The target is a nucleoside 2-deoxyribosyltransferase from Pseudomonadota. Its site is a largely hydrophobic stretch of helices, bordered by loops that carry prolines and charged side chains.

Target sequence: MKVIYARQPLPFVNRAGGLVSQSIFLVGPTPRERSIPSWRPEALKILEDLNFEGTVFVPEDEGWGHFSPDTHQEQIWWEIKALGVTSCVAVWLNRELPHMPAFTTNTEVGLLLAFKPERLVFGIPPTARKTNYQATLARDLVQLHEAFGRYYVNANNAPIADTMHGMLSIAVQMADV

The starting design is a two-helix minibinder of 63 residues: GLSEKEKEYIRDALAEYEISAKFLRFSIRKLEKKNTPAAKKLAKRIRQILEEDKEIYEELKKQ

All structures and shifts in binding described here come from computation, not experiment.

At the start, the binder's helix 1 runs from target R32 and E33, past F103, to A114 and F115. Helix 2 returns along target D140, L137 and Y133 toward R95 and K130. Each trial is built on, and compared with, the best design so far.

Trial 1, A13G with I49E, ranks far worse than the start. Binder A13 originally rests on target P101, and I49 on target N106 and Q134. The variant cannot be placed reliably, but glycine may weaken helix 1, and glutamate may bury a charge where a hydrophobic side chain fits.

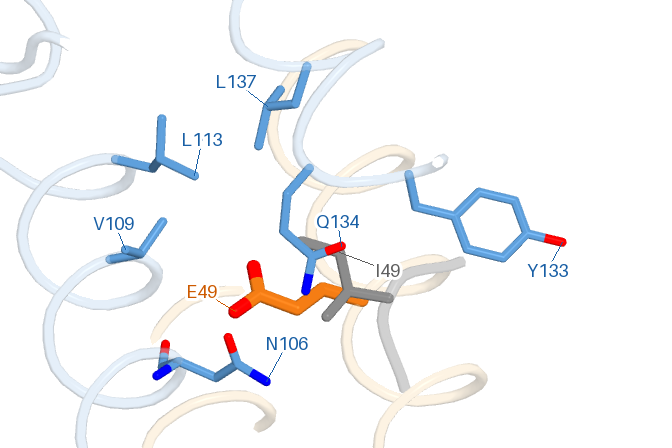
I49E near target N106, Q134 and L137, with the old side chain gray, the new one orange and target residues blue. The close-ups each come from a single predicted structure, whose polar contacts are dashed; the text follows the consensus of the predictions, so the two can differ.

Trial 2 pairs I46L with D53F and also ranks far worse. Binder I46 lies against target G110 and L113, while D53 forms a salt bridge with target R95 and a hydrogen bond with N106. No dependable complex emerges. Phenylalanine can make neither polar bond, so it is a likelier cause than the conservative leucine.

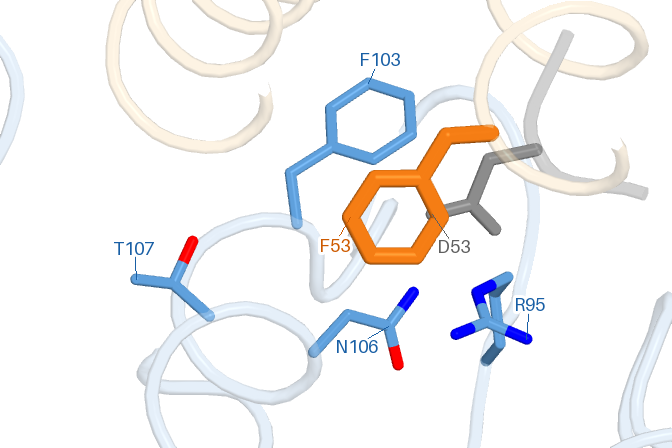
D53F beside target R95, F103 and N106.

With Y9N and I56V, trial 3 ranks better. Binder N9 keeps the tyrosine's hydrogen bond to target E33 and trades contact with P98 and H99 for contact with R32, including a backbone hydrogen bond. The smaller V56 still meets target R95, L97, F103 and K130. The new bond may help, though neither change is tested alone. Both carry forward.

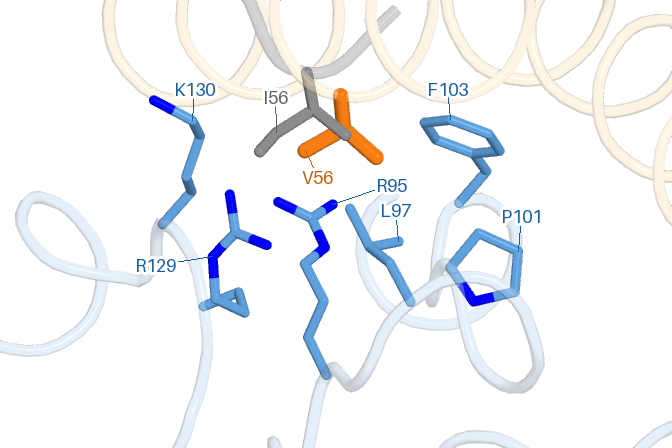
I56V among target R95, L97, F103 and K130.

Trial 4 combines Y17E, K34R, K41P and R45E, and ranks far worse. Its binding geometry is uncertain. Binder R45 normally pairs with target D140, which glutamate would repel, and proline at 41 probably disrupts helix 2. The changes also remove the Y17 ring from target F103 and may disturb the bond from K34 to the backbone of target A114.

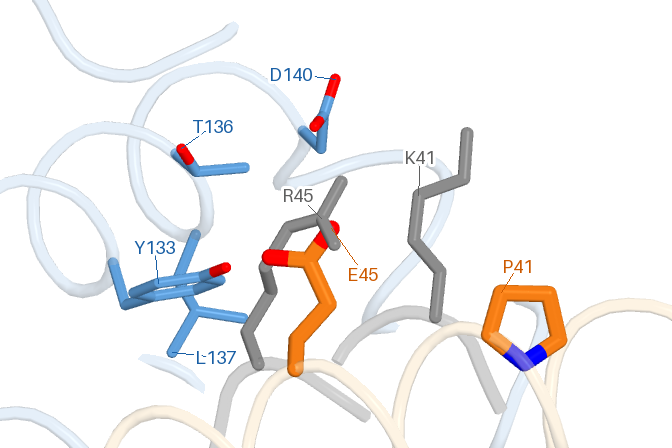
R45E and K41P with target T136, L137 and D140.

E6I, A13V, F26A and R45S make trial 5 rank far worse. Binder V13 gains contact with target R32, P101 and F103, but position 6 leaves H99 and position 26 leaves L111 and F115. Binder S45 still touches target L137, without reaching T136 or D140. The lost aromatic packing and salt bridge plausibly outweigh the gain.

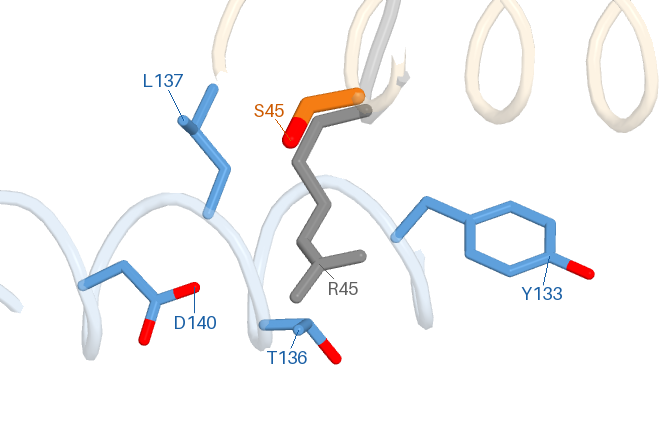
R45S near target T136, L137 and D140.

Trial 6 introduces N9W, E16Y, Q48L and E52T, and the result ranks far worse. The new side chains all touch the target, but binder position 9 loses its hydrogen bonds to target R32 and E33, position 16 its salt bridge to R32, and position 52 its bonds to N132. Packing seems a poor substitute for this set of polar contacts.

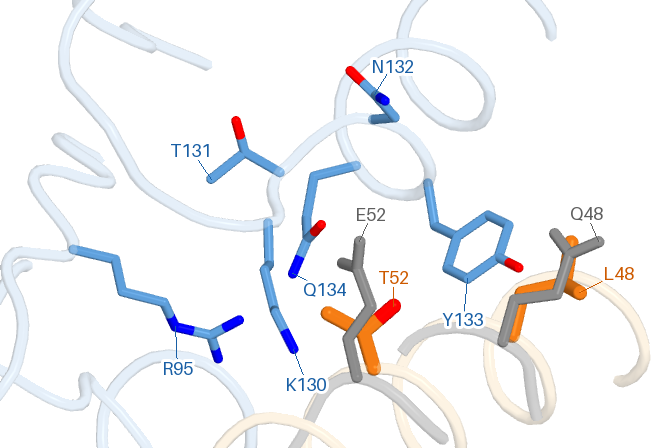
E52T and Q48L beside target K130, N132 and Y133.

In trial 7, Y17W, L31F, K34L and R45K rank far worse together. Without a trustworthy model of the complex, the cause is unclear. Larger rings at binder 17 and 31 may crowd target F103 and L113, respectively, and a leucine side chain cannot replace the hydrogen bond from binder K34 to the backbone of target A114.

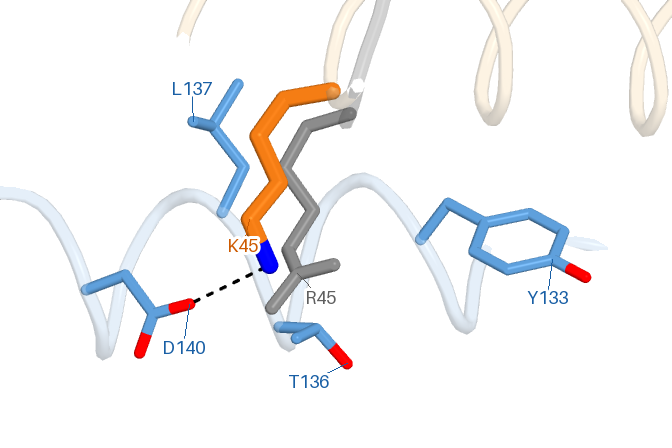
R45K with target T136, L137 and D140.

Trial 8, S27A with K30A, ranks worse. Binder A27 stays against target G110 but lacks the hydroxyl that bonds to the backbone of G110 and L111. Binder A30 falls short of target F115. Either loss could account for the result.

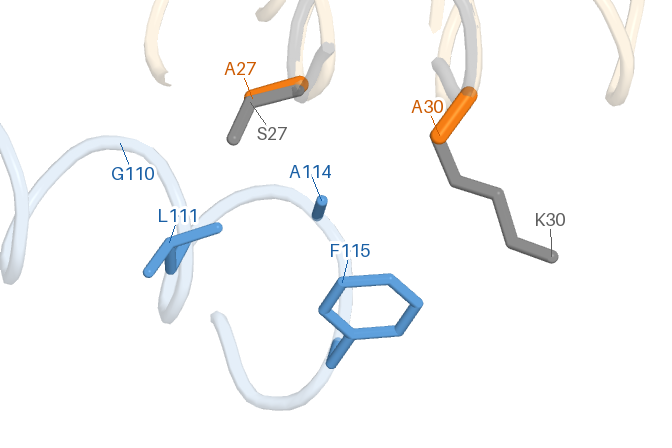
S27A and K30A along target G110, L111, A114 and F115.

R11K and E52D give trial 9 a better ranking. Binder position 11 has no lasting target contact in either form. Binder D52 remains against target K130 and Y133 but gives up the hydrogen bonds to N132, so the contacts do not explain the gain. Both changes join the best design so far.

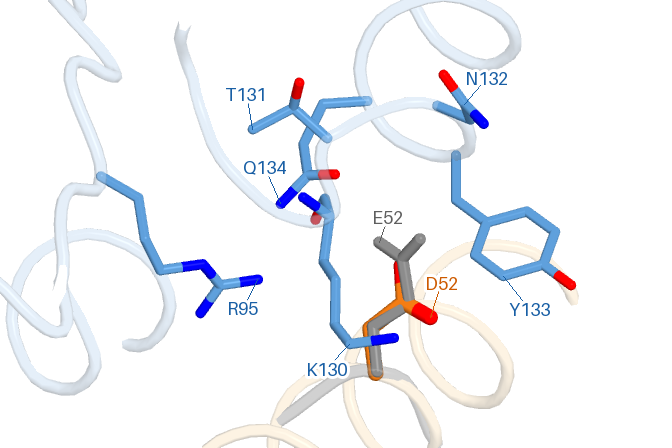
E52D near target K130, N132 and Y133.

Trial 10 makes R45A and E55V, and ranks worse. Binder A45 keeps contact only with target L137, and V55 still leans on target K130, but the salt bridges to D140 and K130 are gone. This suggests that charge pairing matters at one or both positions.

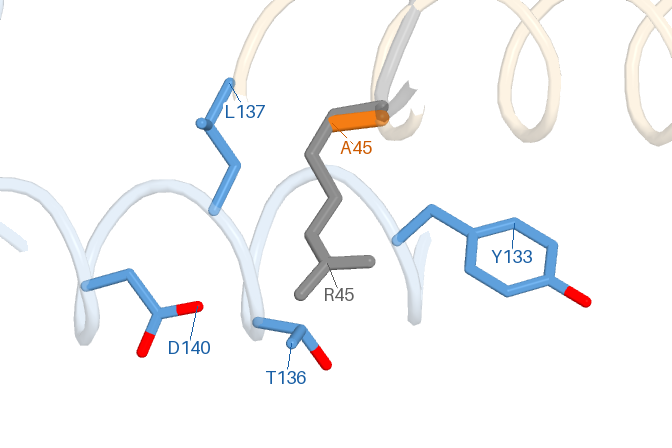
R45A beside target T136, L137 and D140.

With I10T and E55Q, trial 11 ranks far worse. Binder T10 loses the isoleucine's hydrophobic contact with target P98, and Q55 replaces the salt bridge to target K130 with a hydrogen bond. A new salt bridge between binder K41 and target D140 apparently does not compensate.

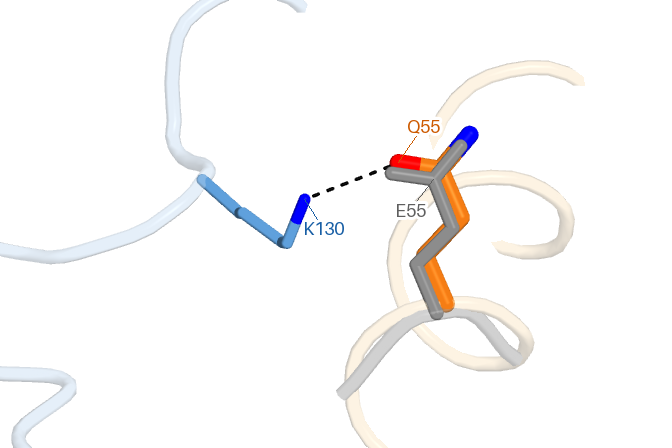
E55Q next to target K130.

Trial 12 brings together A13M, F26Y, E55F and V56K, and ranks far worse. The variant has no well-defined position on the target. Charge is a plausible reason: F55 cannot form the salt bridge with target K130, and K56 would put a positive group near R95 and K130, where valine covers hydrophobic L97 and F103.

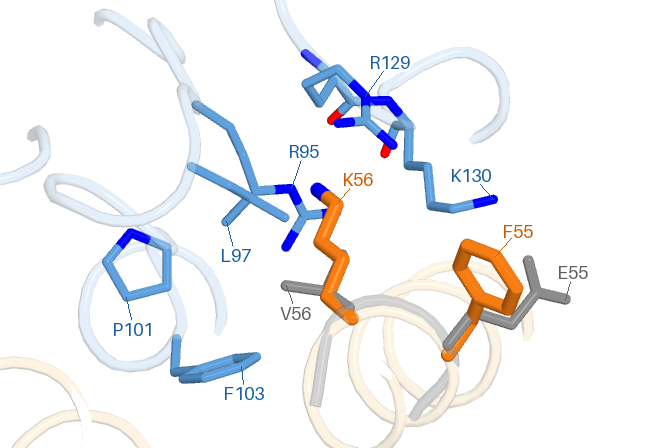
V56K and E55F, with the variant overlaid on the earlier design's pose, near target R95, L97, F103 and K130.

D12Y and L42K, in trial 13, rank far worse. Binder D12 only grazes target R32, and L42 lightly brushes target L113, P117, L137 and L141. The new arrangement is unreliable, but those hydrophobic neighbours may be a poor home for lysine, however light the original contact.

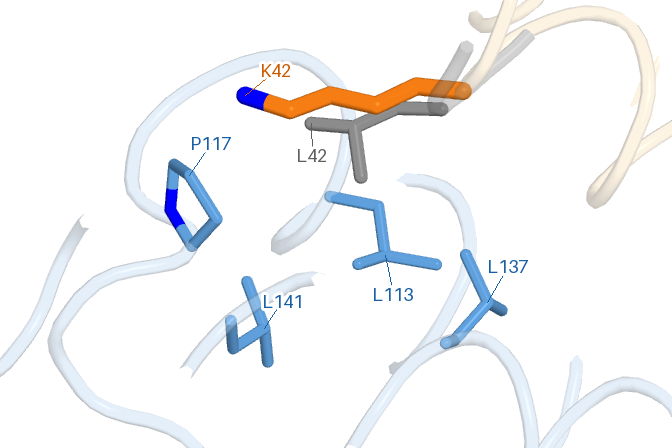
L42K among target L113, P117, L137 and L141.

Trial 14 tests K5Y, F26M, Q48L and I49N, which rank far worse. No credible bound structure results. As in trial 1, a polar residue replaces binder I49 against target N106 and Q134, hinting that this spot needs a hydrophobic side chain. Removing the F26 ring from target L111 and F115 may also contribute.

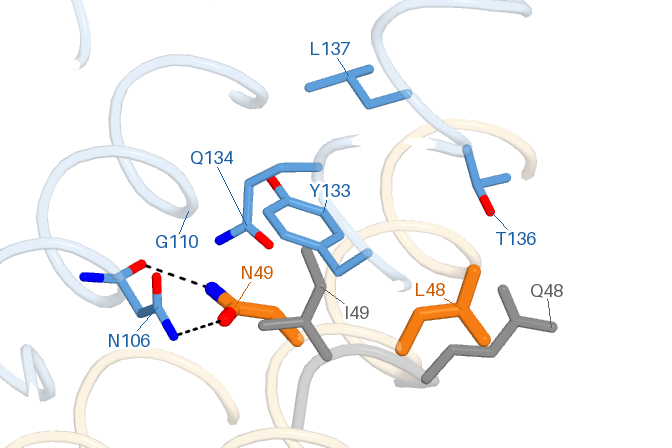
I49N and Q48L with target N106, Y133 and Q134.

For K30W and Q48Y, trial 15, the ranking is far worse. Binder W30 touches target A114 and F115, and Y48 stays on target Y133. Nearby, however, binder L31 loses target L113, and K34 loses its bond to the A114 backbone. The bulky tryptophan may push this end of helix 1 away.

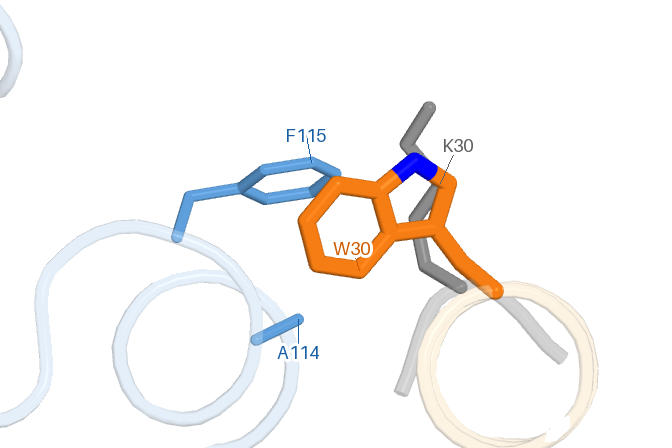
K30W beside target A114 and F115.

Trial 16, A38L with D52Y, ranks better. Binder L38 reaches target L144, where alanine makes no steady contact, and Y52 keeps the aspartate's partners, target K130 and Y133. Binder L42 also settles against target L113, and Q63 against target P98. The extended hydrophobic patch is a likely contributor, and both changes are kept.

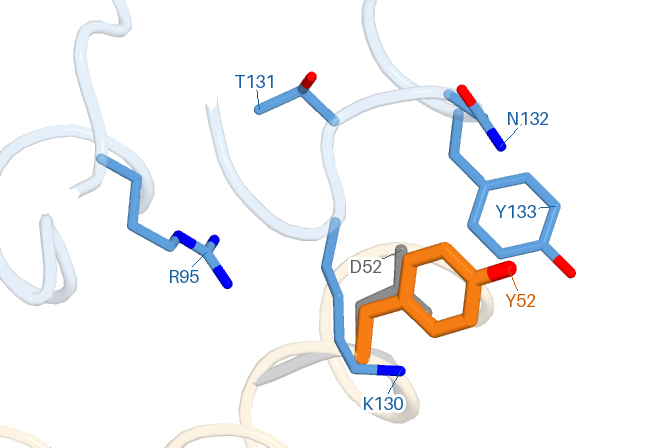
D52Y near target R95, K130 and Y133.

Trial 17 makes K30V, I46L, Y52D and Q63M, and ranks better. Binder V30 covers target A114 as well as F115, and L46 covers G110 as well as L113, while D52 and M63 keep their predecessors' partners. A closer hydrophobic fit may explain the gain, and all four changes stay. The acceptance of I46L here points further toward D53F as the problem in trial 2.

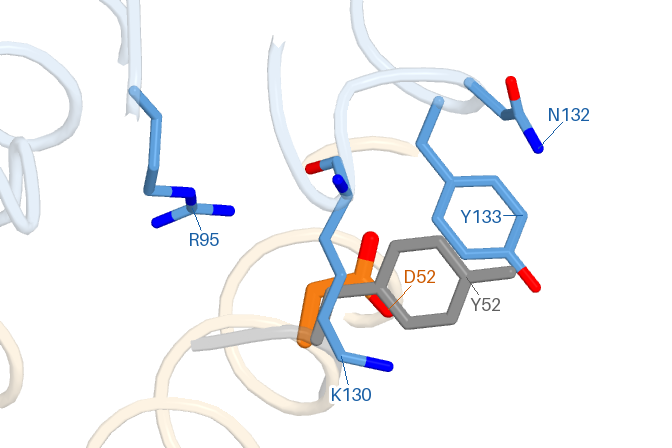
Y52D with target R95, K130 and Y133.

The design from trial 17 is the best overall and ranks far better than the start, with a confidently predicted interface. It carries Y9N, R11K, K30V, A38L, I46L, E52D, I56V and Q63M.

Final sequence: GLSEKEKENIKDALAEYEISAKFLRFSIRVLEKKNTPLAKKLAKRLRQILEDDKEVYEELKKM

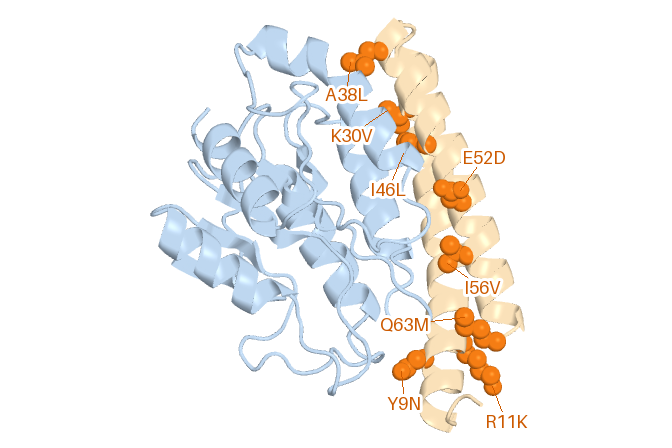
The final complex, with the target pale blue, the binder pale orange and side chains that differ from the start as orange spheres.

The predictions favor a binder with a close-fitting hydrophobic face, although every trial combines changes, so individual roles are inferred. Binder Y17, F23 and F26 supply rings against target F103, I80 and L111, respectively. Medium-sized aliphatic residues suit binder positions 30, 31, 38, 42 and 46, over the patch around target L113, A114 and L144. They also suit position 49 against target N106 and Q134, and positions 10, 56 and 60 around target L97, P98 and F103.

Around that face, the predictions favor matched charges: binder E16, D53, E55 and E59 opposite target R32, R95, K130 and R129, and binder R45 opposite target D140. Binder S20, S27 and K34 donate hydrogen bonds to the target backbone. Position 52 is more permissive, accepting aspartate or tyrosine.

Designs tend to rank worse when they remove those salt bridges, put polar or charged residues at binder 10, 42, 49 or 56, add large rings at 30 or 31, or place glycine or proline within a helix.